# Side-chain swaps in a minibinder against a Bacteroidales LytTR-type protein

The target is an HTH LytTR-type domain-containing protein from Bacteroidales.

Target sequence: MERYLIIKTRDELLRIKIGQILYFEADRNYTKLLLSNGIQFTFAINIGKIEELLETQVAGSNAILMRVGKSHIINKNHILQINLPKQKLLLLMQDGKPKELVISKDPLKILKETLEKEMRKPEEPKVVTE

Starting binder: QEEDEDVSSEELSRLLPEVEEYPEEDRREFWREFKRRLQRELGGEDFNNQFIDFRDKARLFRRVFRRFKRRKRREAQ

Modelled complex:
């Protein structure tokens, strides 16, 4: 199923396939977008606004894209490795080459815990019957 | 160790640098093969558009890398 994010600025209109997003990264008053094919865009839109656009435009975007700390929105489907001691996140680009990000330990730990819940958690909610 | 077992974070941290020890051309070959297998075995023309379990990616990486290492050893003989 193809899902798109539309980013409209004063001078541009971009229509971006969600699956092509590798990450967003905050850079002061701008947000950088890296696509999995290596193409990069820079928007004069803060990353919190990008998160809002995803939530309003793309039903279920949080299954694929996750806010990580103050500075990143990461595509979880591209993750190959989370390295807490080294504070590194390794993402797969479209050509297969890895892209490395440096992310602070606390947000990286939250990401790791989130992925572990999604992979396998044996605990099920207790069902209450009347 | 076992092909069906999950790849631990420690094991993946050992294996990934091993790829970097190969010449650039070999590294490109490996990553291209891994991408091809990821697309074929895990169900996507563009794996960017489909949810792919992190554990399945790591197991596939280990399997492809083991085969790649064997091939390079044979080529060196």
């Amino acid at each position: 199923m193809e899902r798109y994010l539309i980013i409209k600025t004063r001078d541009e209109l971009l229509r971006i396939k969600i699956g092509q997003i590798l990450y967003f990264e905050a850079d002061r008053n701008y947000t950088k977008l890296l696509l999995s094919n290596g193409i990069q865009f820079t928007f004069a839109i803060n990353i919190g606004k990008i998160e809002e656009l995803l939530e309003t435009q793309v039903a279920g975007s949080n299954a694929i894209l996750m806010r990580v700390g103050k500075s990143h929105i990461i595509n979880k489907n591209h993750i190959l490795q989370i390295n807490l001691p080294k504070q590194k996140l390794l993402l797969l680009m479209q050509d297969g080459k890895p892209k490395e990000l440096v992310i602070s330990k606390d947000p990286l730990k939250i990401l790791k815990e989130t992925l572990e819940k999604e992979m396998r958690k044996p605990e099920e909610p207790k069902v209450v019957t009347e | 160790q076992e092909e069906d077992e999950d790849v631990s974070s420690e094991e993946l941290s050992r294996l990934l640098p091993e790829v970097e020890e190969y010449p650039e051309e070999d590294r490109r070959e490996f990553w291209r093969e891994f991408k091809r297998r990821l697309q074929r075995e895990l169900g996507g023309e563009d794996f960017n558009n489909q949810f792919i379990d992190f554990r399945d990616k790591a197991r596939l990486f280990r399997r492809v890398f083991r085969r790649f290492k064997r091939r390079k050893r044979r080529e060196a003989q």

Every structure and binding effect described here is computed, and none has been measured.

## Serine in place of Trp31

With serine in place of Trp31, in the binder's second helix, predicted binding is reduced. Neither the starting binder nor this variant docks in a reliable orientation, so the loss cannot be traced to a contact, though removing a large aromatic side chain may matter. The starting sequence remains the working design.

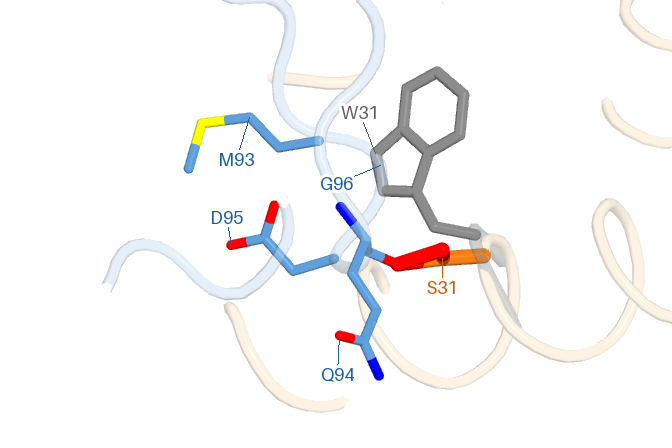
Serine (orange) in place of Trp31 (gray), with target Met93, Gln94, Asp95 and Gly96 (blue) and the old binder laid onto the new pose. In every panel, a dashed line is a polar contact in that particular model; the discussion ignores those that don't recur across predictions.

## Isoleucine in place of Phe61

Isoleucine in place of Phe61, in the third helix, is predicted to be harmful. A flat ring gives way to a smaller, branched side chain, but the binder's placement is too uncertain to show what is lost. Phe61 stays.

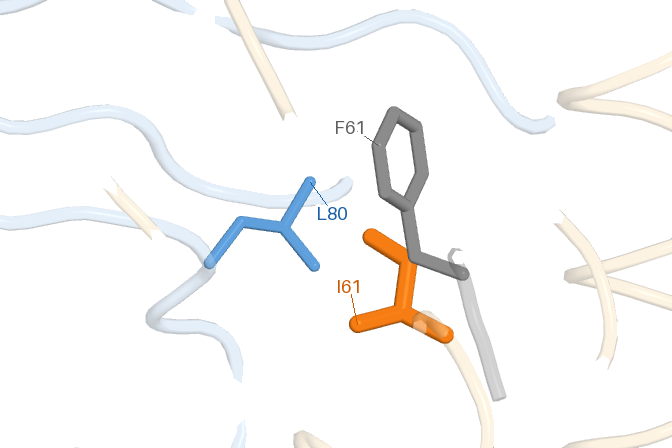
Isoleucine in place of Phe61, with target Leu80.

## Aspartate in place of Asn49

Putting aspartate in place of Asn49, in the loop between the second and third helices, leaves predicted binding unchanged. The swap adds a negative charge with little change of shape, and the docking remains unresolved. It is not carried forward.

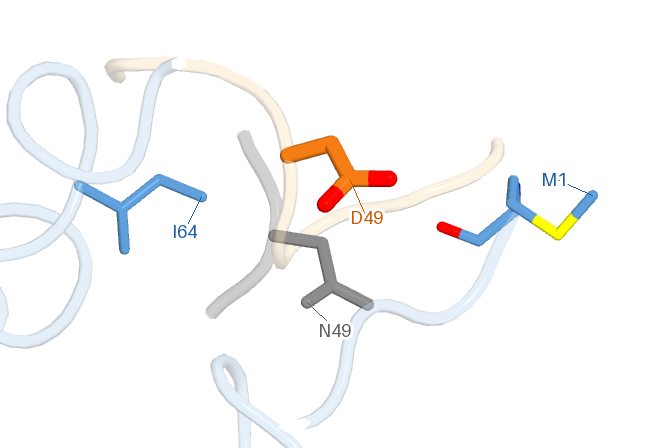
Aspartate in place of Asn49, with target Met1 and Ile64 and the old binder overlaid on the new pose.

## Methionine in place of Phe54

Methionine in place of Phe54, in the third helix, is predicted to be tolerated. This variant does settle into a pose, with the flexible, nonpolar methionine grazing target Ile79, Leu80, Gln81, Leu115 and Met119. That mostly hydrophobic patch suits its chemistry, but the contact is light and the working design keeps Phe54.

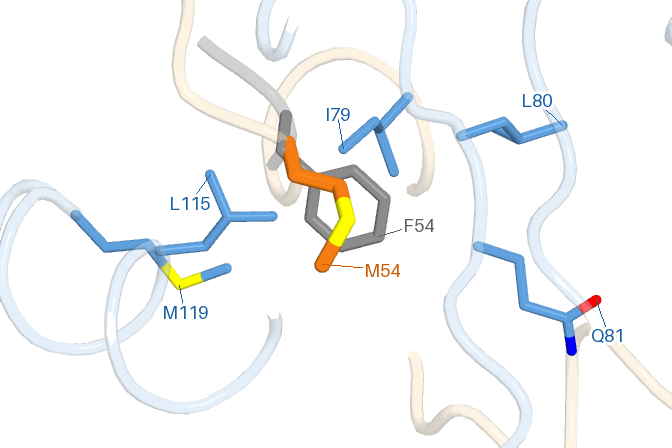
Methionine in place of Phe54, with target Ile79, Leu80, Gln81, Leu115 and Met119.

## Tyrosine in place of Phe61

Predicted affinity falls with tyrosine in place of Phe61, and the swap is dropped. There is no dependable pose to inspect. Since both adding a hydroxyl and removing the ring do harm, the position may prefer a wholly nonpolar aromatic.

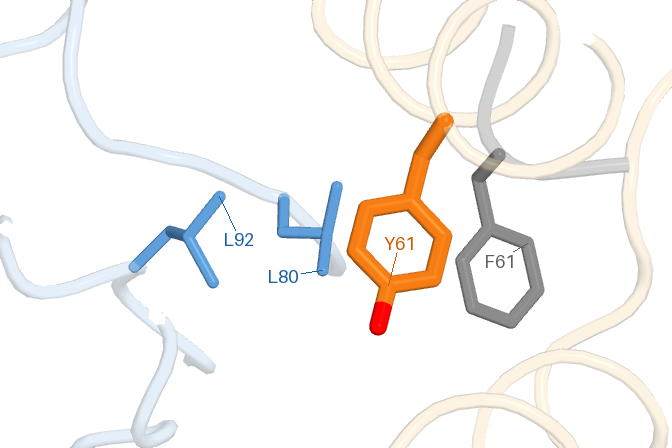
Tyrosine in place of Phe61, with target Leu80 and Leu92.

## Histidine in place of Phe51

Histidine in place of Phe51, in the binder's loop, is predicted to be harmless. The ring becomes smaller and more polar, but neither version is placed firmly enough to assign it partners. With nothing gained, Phe51 stays.

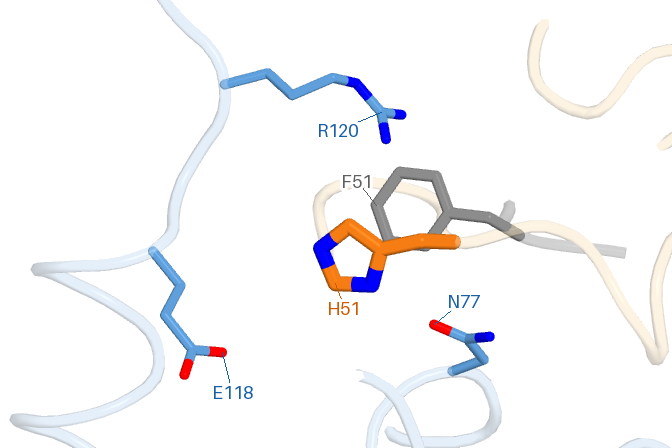
Histidine in place of Phe51, with target Asn77, Glu118 and Arg120.

## Glutamate in place of Asn49

Predicted binding is unchanged with glutamate in place of Asn49. A pose emerges in which the glutamate brushes target Met1, Glu2, Arg3 and Gly19. Such glancing contact with a patch of mixed charge probably offers an acid little, and Asn49 is retained.

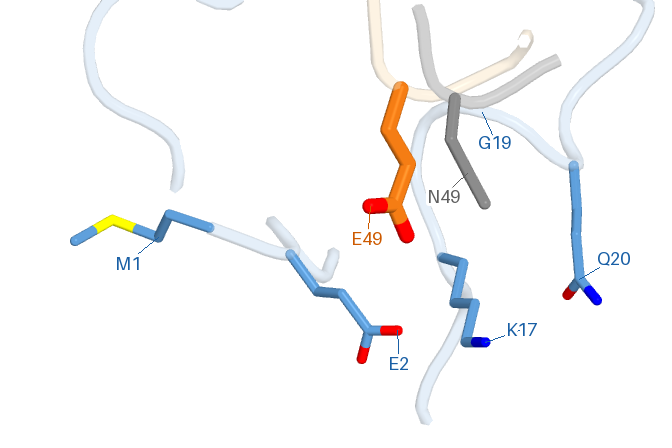
Glutamate in place of Asn49, with target Met1, Glu2, Lys17, Gly19 and Gln20.

## Arginine in place of Phe54

Arginine in place of Phe54 is predicted to be damaging and is set aside. The docking is uncertain before and after. Given that methionine is tolerated, the long, positively charged side chain is a likelier culprit than the missing ring.

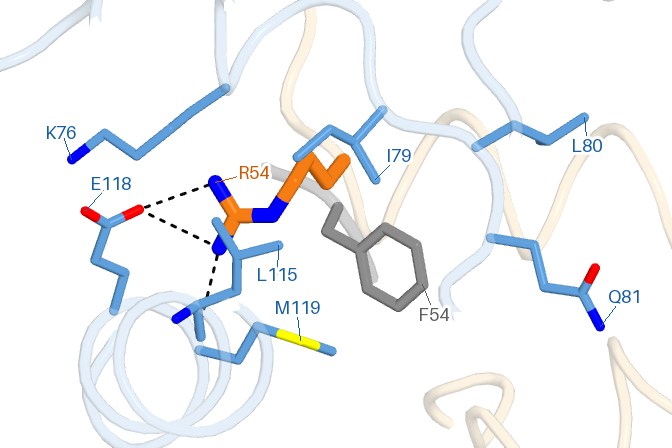
Arginine in place of Phe54, with target residues including Lys76, Ile79, Leu80, Leu115 and Met119.

## Tryptophan in place of Leu16

With tryptophan in place of Leu16, in the first helix, predicted affinity falls. The bulky indole may fit poorly where leucine sits, although no trustworthy pose is available to confirm that. Leu16 stays.

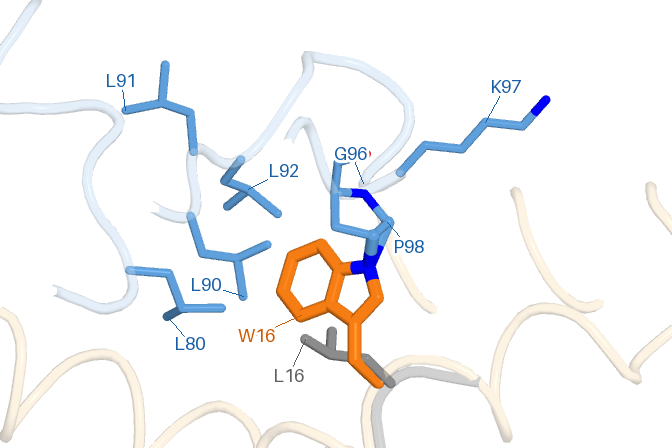
Tryptophan in place of Leu16, with target residues including Leu80, Leu90, Leu92 and Pro98 and the old binder superposed on the new pose.

## Histidine in place of Phe54

Histidine in place of Phe54 makes no appreciable difference to predicted binding and is not adopted. The binder still lacks a settled orientation. Taken together, the swaps here suggest that position 54 accepts largely uncharged side chains of roughly phenylalanine's size.

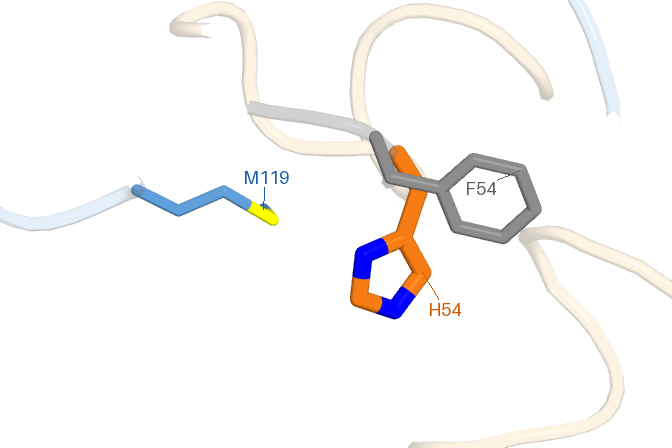
Histidine in place of Phe54, with target Met119 and the old binder laid onto the new pose.

## Tyrosine in place of Trp31

With tyrosine in place of Trp31, predicted binding is improved. The previously ill-defined binder now takes a definite pose, with Tyr31 resting against target Gly96 and Pro98. Glycine's exposed backbone and proline's ring are good surfaces for an aromatic face. Tyrosine may supply the ring that serine lacks while fitting more easily than tryptophan. This variant becomes the working design.

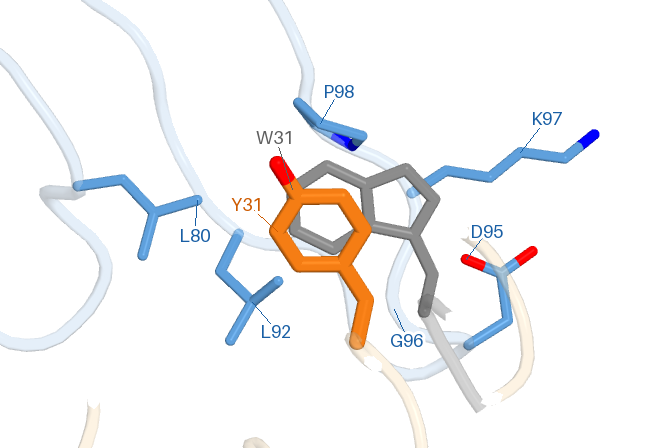
Tyrosine in place of Trp31, with target residues including Leu80, Leu92, Gly96 and Pro98.

## Methionine in place of Phe47

Methionine in place of Phe47, in the loop, leaves predicted affinity level. Phenylalanine only skims target Asn77, whereas methionine lies against target Gln94, and binder Asn48 gains a hydrogen bond to target His78. The added contacts bring no net benefit, so Phe47 stays.

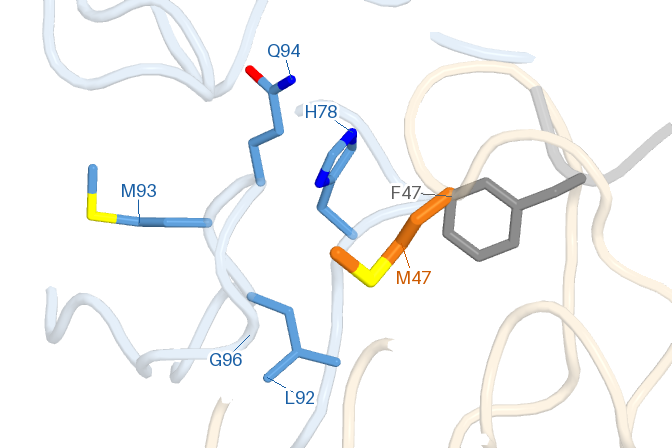
Methionine in place of Phe47, with target His78, Leu92, Met93, Gln94 and Gly96 and the old binder overlaid on the new pose.

## Tyrosine in place of Lys35

With tyrosine in place of Lys35, one helical turn from binder Tyr31, predicted affinity rises sharply. The lysine scarcely reaches target Gln94. The tyrosine nestles against target Ser36, His78, Leu92, Met93 and Gln94 and forms a hydrogen bond with Ser36. A ring tipped with a hydroxyl seems well matched to this partly nonpolar, partly polar site.

The pose also shifts, bringing binder Tyr31 and Phe34 onto target Leu80, and binder Arg32 against target Asp95. The gain therefore probably reflects better seating of the whole second helix as well. The working design now carries both tyrosines.

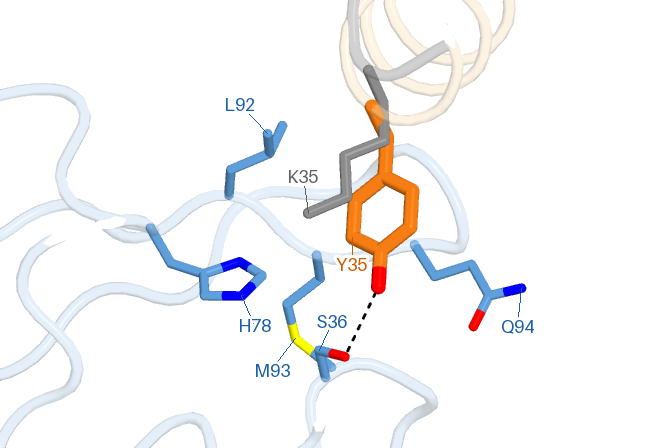
Tyrosine in place of Lys35, with target Ser36, His78, Leu92, Met93 and Gln94.

## Aspartate in place of Ser9

Aspartate in place of Ser9, just before the first helix, is predicted to be harmless. Serine lightly touches target Glu116 and Met119. Aspartate sits more firmly against Met119 but brings its negative charge near Glu116, and the two effects may cancel. Ser9 is retained.

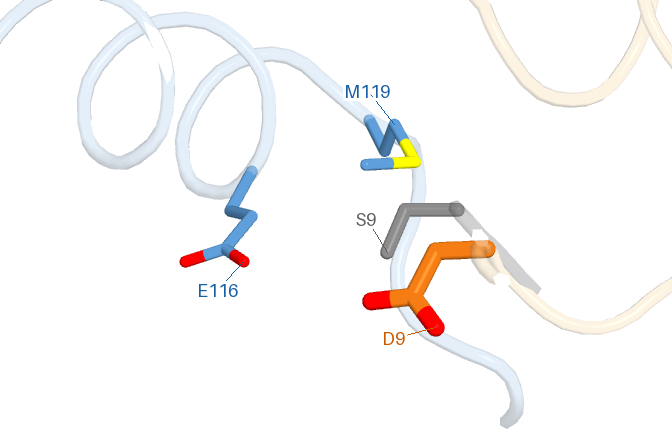
Aspartate in place of Ser9, with target Glu116 and Met119.

## Proline in place of Asp53

Proline in place of Asp53, just before the third helix, reduces predicted binding. The aspartate's faint contacts with target Glu118 and Met119 disappear, and binder Tyr31 and Phe34 both lose their packing against target Leu80. Those distant losses suggest that proline's constrained backbone alters how the binder sits. Asp53 stays.

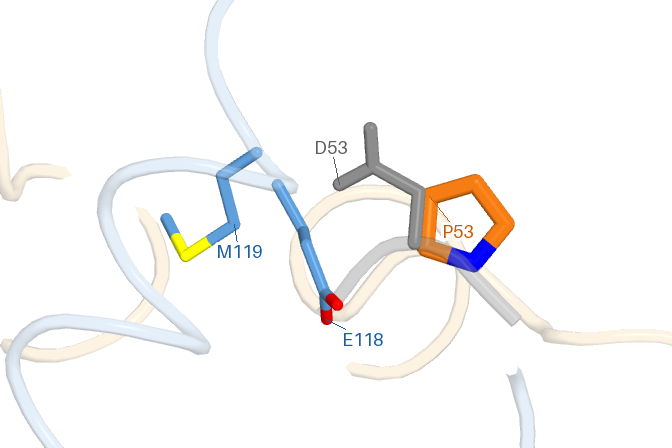
Proline in place of Asp53, with target Glu118 and Met119.

## Methionine in place of Phe47, alongside Tyr35

Tried again with Tyr35 present, methionine in place of Phe47 leaves predicted binding unchanged. In this pose phenylalanine lies against target Gly19 and His78, while methionine meets target Asn77 and His78. Either nonpolar side chain apparently covers the histidine adequately, and the working design keeps Phe47.

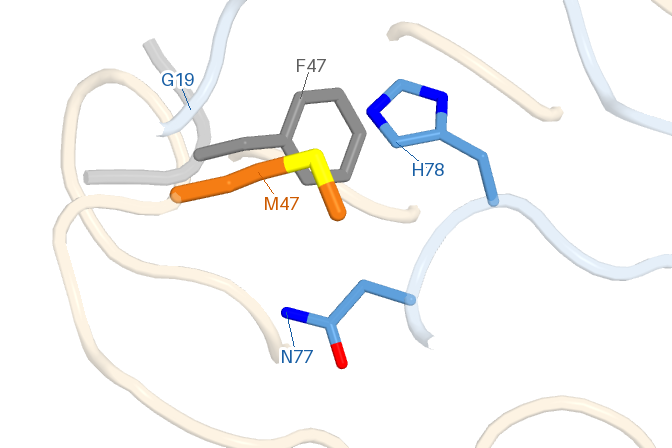
Methionine in place of Phe47, with target Gly19, Asn77 and His78.

## Asparagine in place of Asp46

Asparagine in place of Asp46, in the loop, is predicted to be harmful. Aspartate forms a salt bridge with target Lys17, despite lying near the like charge of target Glu2. The neutral amide merely grazes target Lys17, Gly19 and Gln20, and binder Tyr31 and Phe61 lose their hold on target Leu80. The salt bridge seems to outweigh the repulsion, and Asp46 stays.

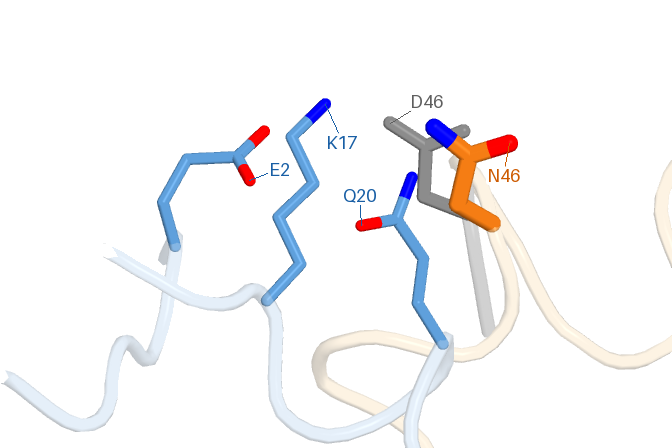
Asparagine in place of Asp46, with target Glu2, Lys17 and Gln20.

## Phenylalanine in place of Ile52

With phenylalanine in place of Ile52, further along the loop, predicted affinity falls steeply. Both side chains contact target Asn77, but only isoleucine makes a backbone hydrogen bond to it. Binder Asp46 also draws away from target Lys17 and Glu2, and binder Tyr31 from target Leu80. The larger ring plausibly pushes the loop out of register, and the swap is discarded.

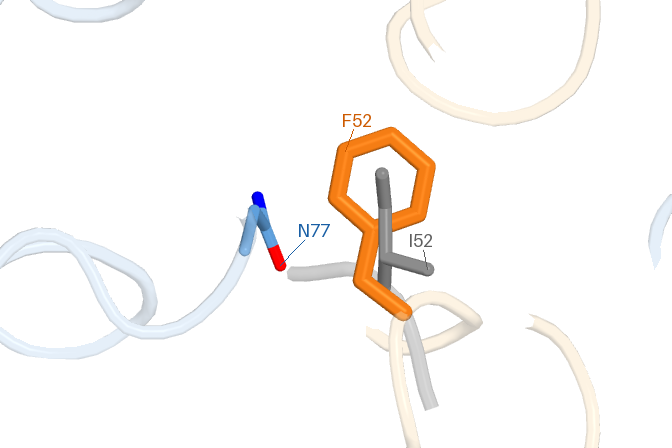
Phenylalanine in place of Ile52, with target Asn77.

## Isoleucine in place of Phe61, alongside Tyr31 and Tyr35

In the working design with both tyrosines, isoleucine in place of Phe61 is predicted to be severely damaging. Phenylalanine presses against target Leu80, which the shorter isoleucine hardly reaches. Binder Leu16 moves from target Leu90 to Leu80, apparently without making up for the ring. Phe61 stays.

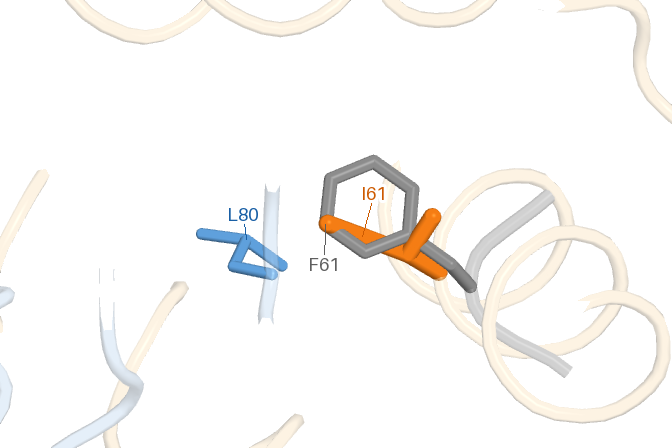
Isoleucine in place of Phe61, with target Leu80.

## The design with Tyr31 and Tyr35

The best design overall has tyrosine in place of both Trp31 and Lys35. Its predicted binding is greatly improved over the start, and its interface is modelled with confidence.

Final binder: QEEDEDVSSEELSRLLPEVEEYPEEDRREFYREFYRRLQRELGGEDFNNQFIDFRDKARLFRRVFRRFKRRKRREAQ

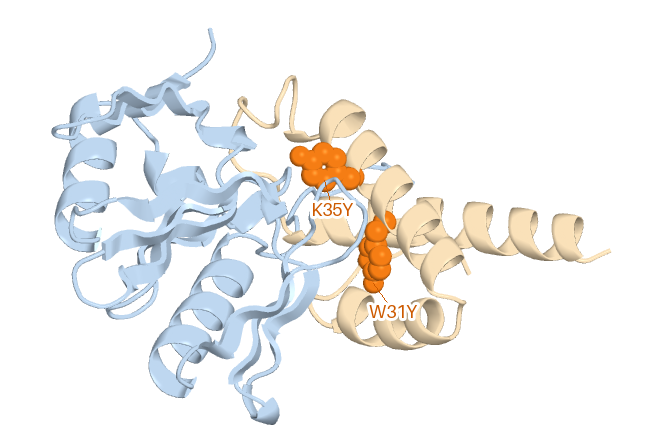
The whole complex, with the target pale blue, the binder pale orange and the swapped side chains, Tyr31 and Tyr35, as orange spheres.

## What this target wants from a binder

The predictions favor a nonpolar, aromatic-rich face around target Leu80 and Leu92. Binder Leu12, Tyr31, Phe34, Phe54 and Phe61 converge on Leu80, while binder Leu16 covers target Gln81 and Leu90. Of the side chains tried, tyrosine is preferred at binder position 31, over target Gly96 and Pro98, and at position 35, where it combines packing with a hydrogen bond to target Ser36. Position 61 favors phenylalanine.

In the binder's loop, the predictions favor a negative charge at 46, facing target Lys17, and isoleucine at 52, with its backbone bonded to target Asn77. Backbone hydrogen bonds from binder Asn48 and Gln50 add to this polar edge, as do bonds from binder Lys57 to the target's main chain. Binder positions 9, 47, 49 and 51 accept the swaps tried, and 54 accepts methionine or histidine, though 49, 51 and 54 are tested only before the working design has a settled pose.

The predictions argue against serine at 31, tryptophan at 16, asparagine at 46, phenylalanine at 52, proline at 53, arginine at 54, and isoleucine or tyrosine at 61. Once both tyrosines are present, every swap that reduces predicted binding also loosens an aromatic contact with target Leu80, which suggests that this packing is the feature most worth protecting.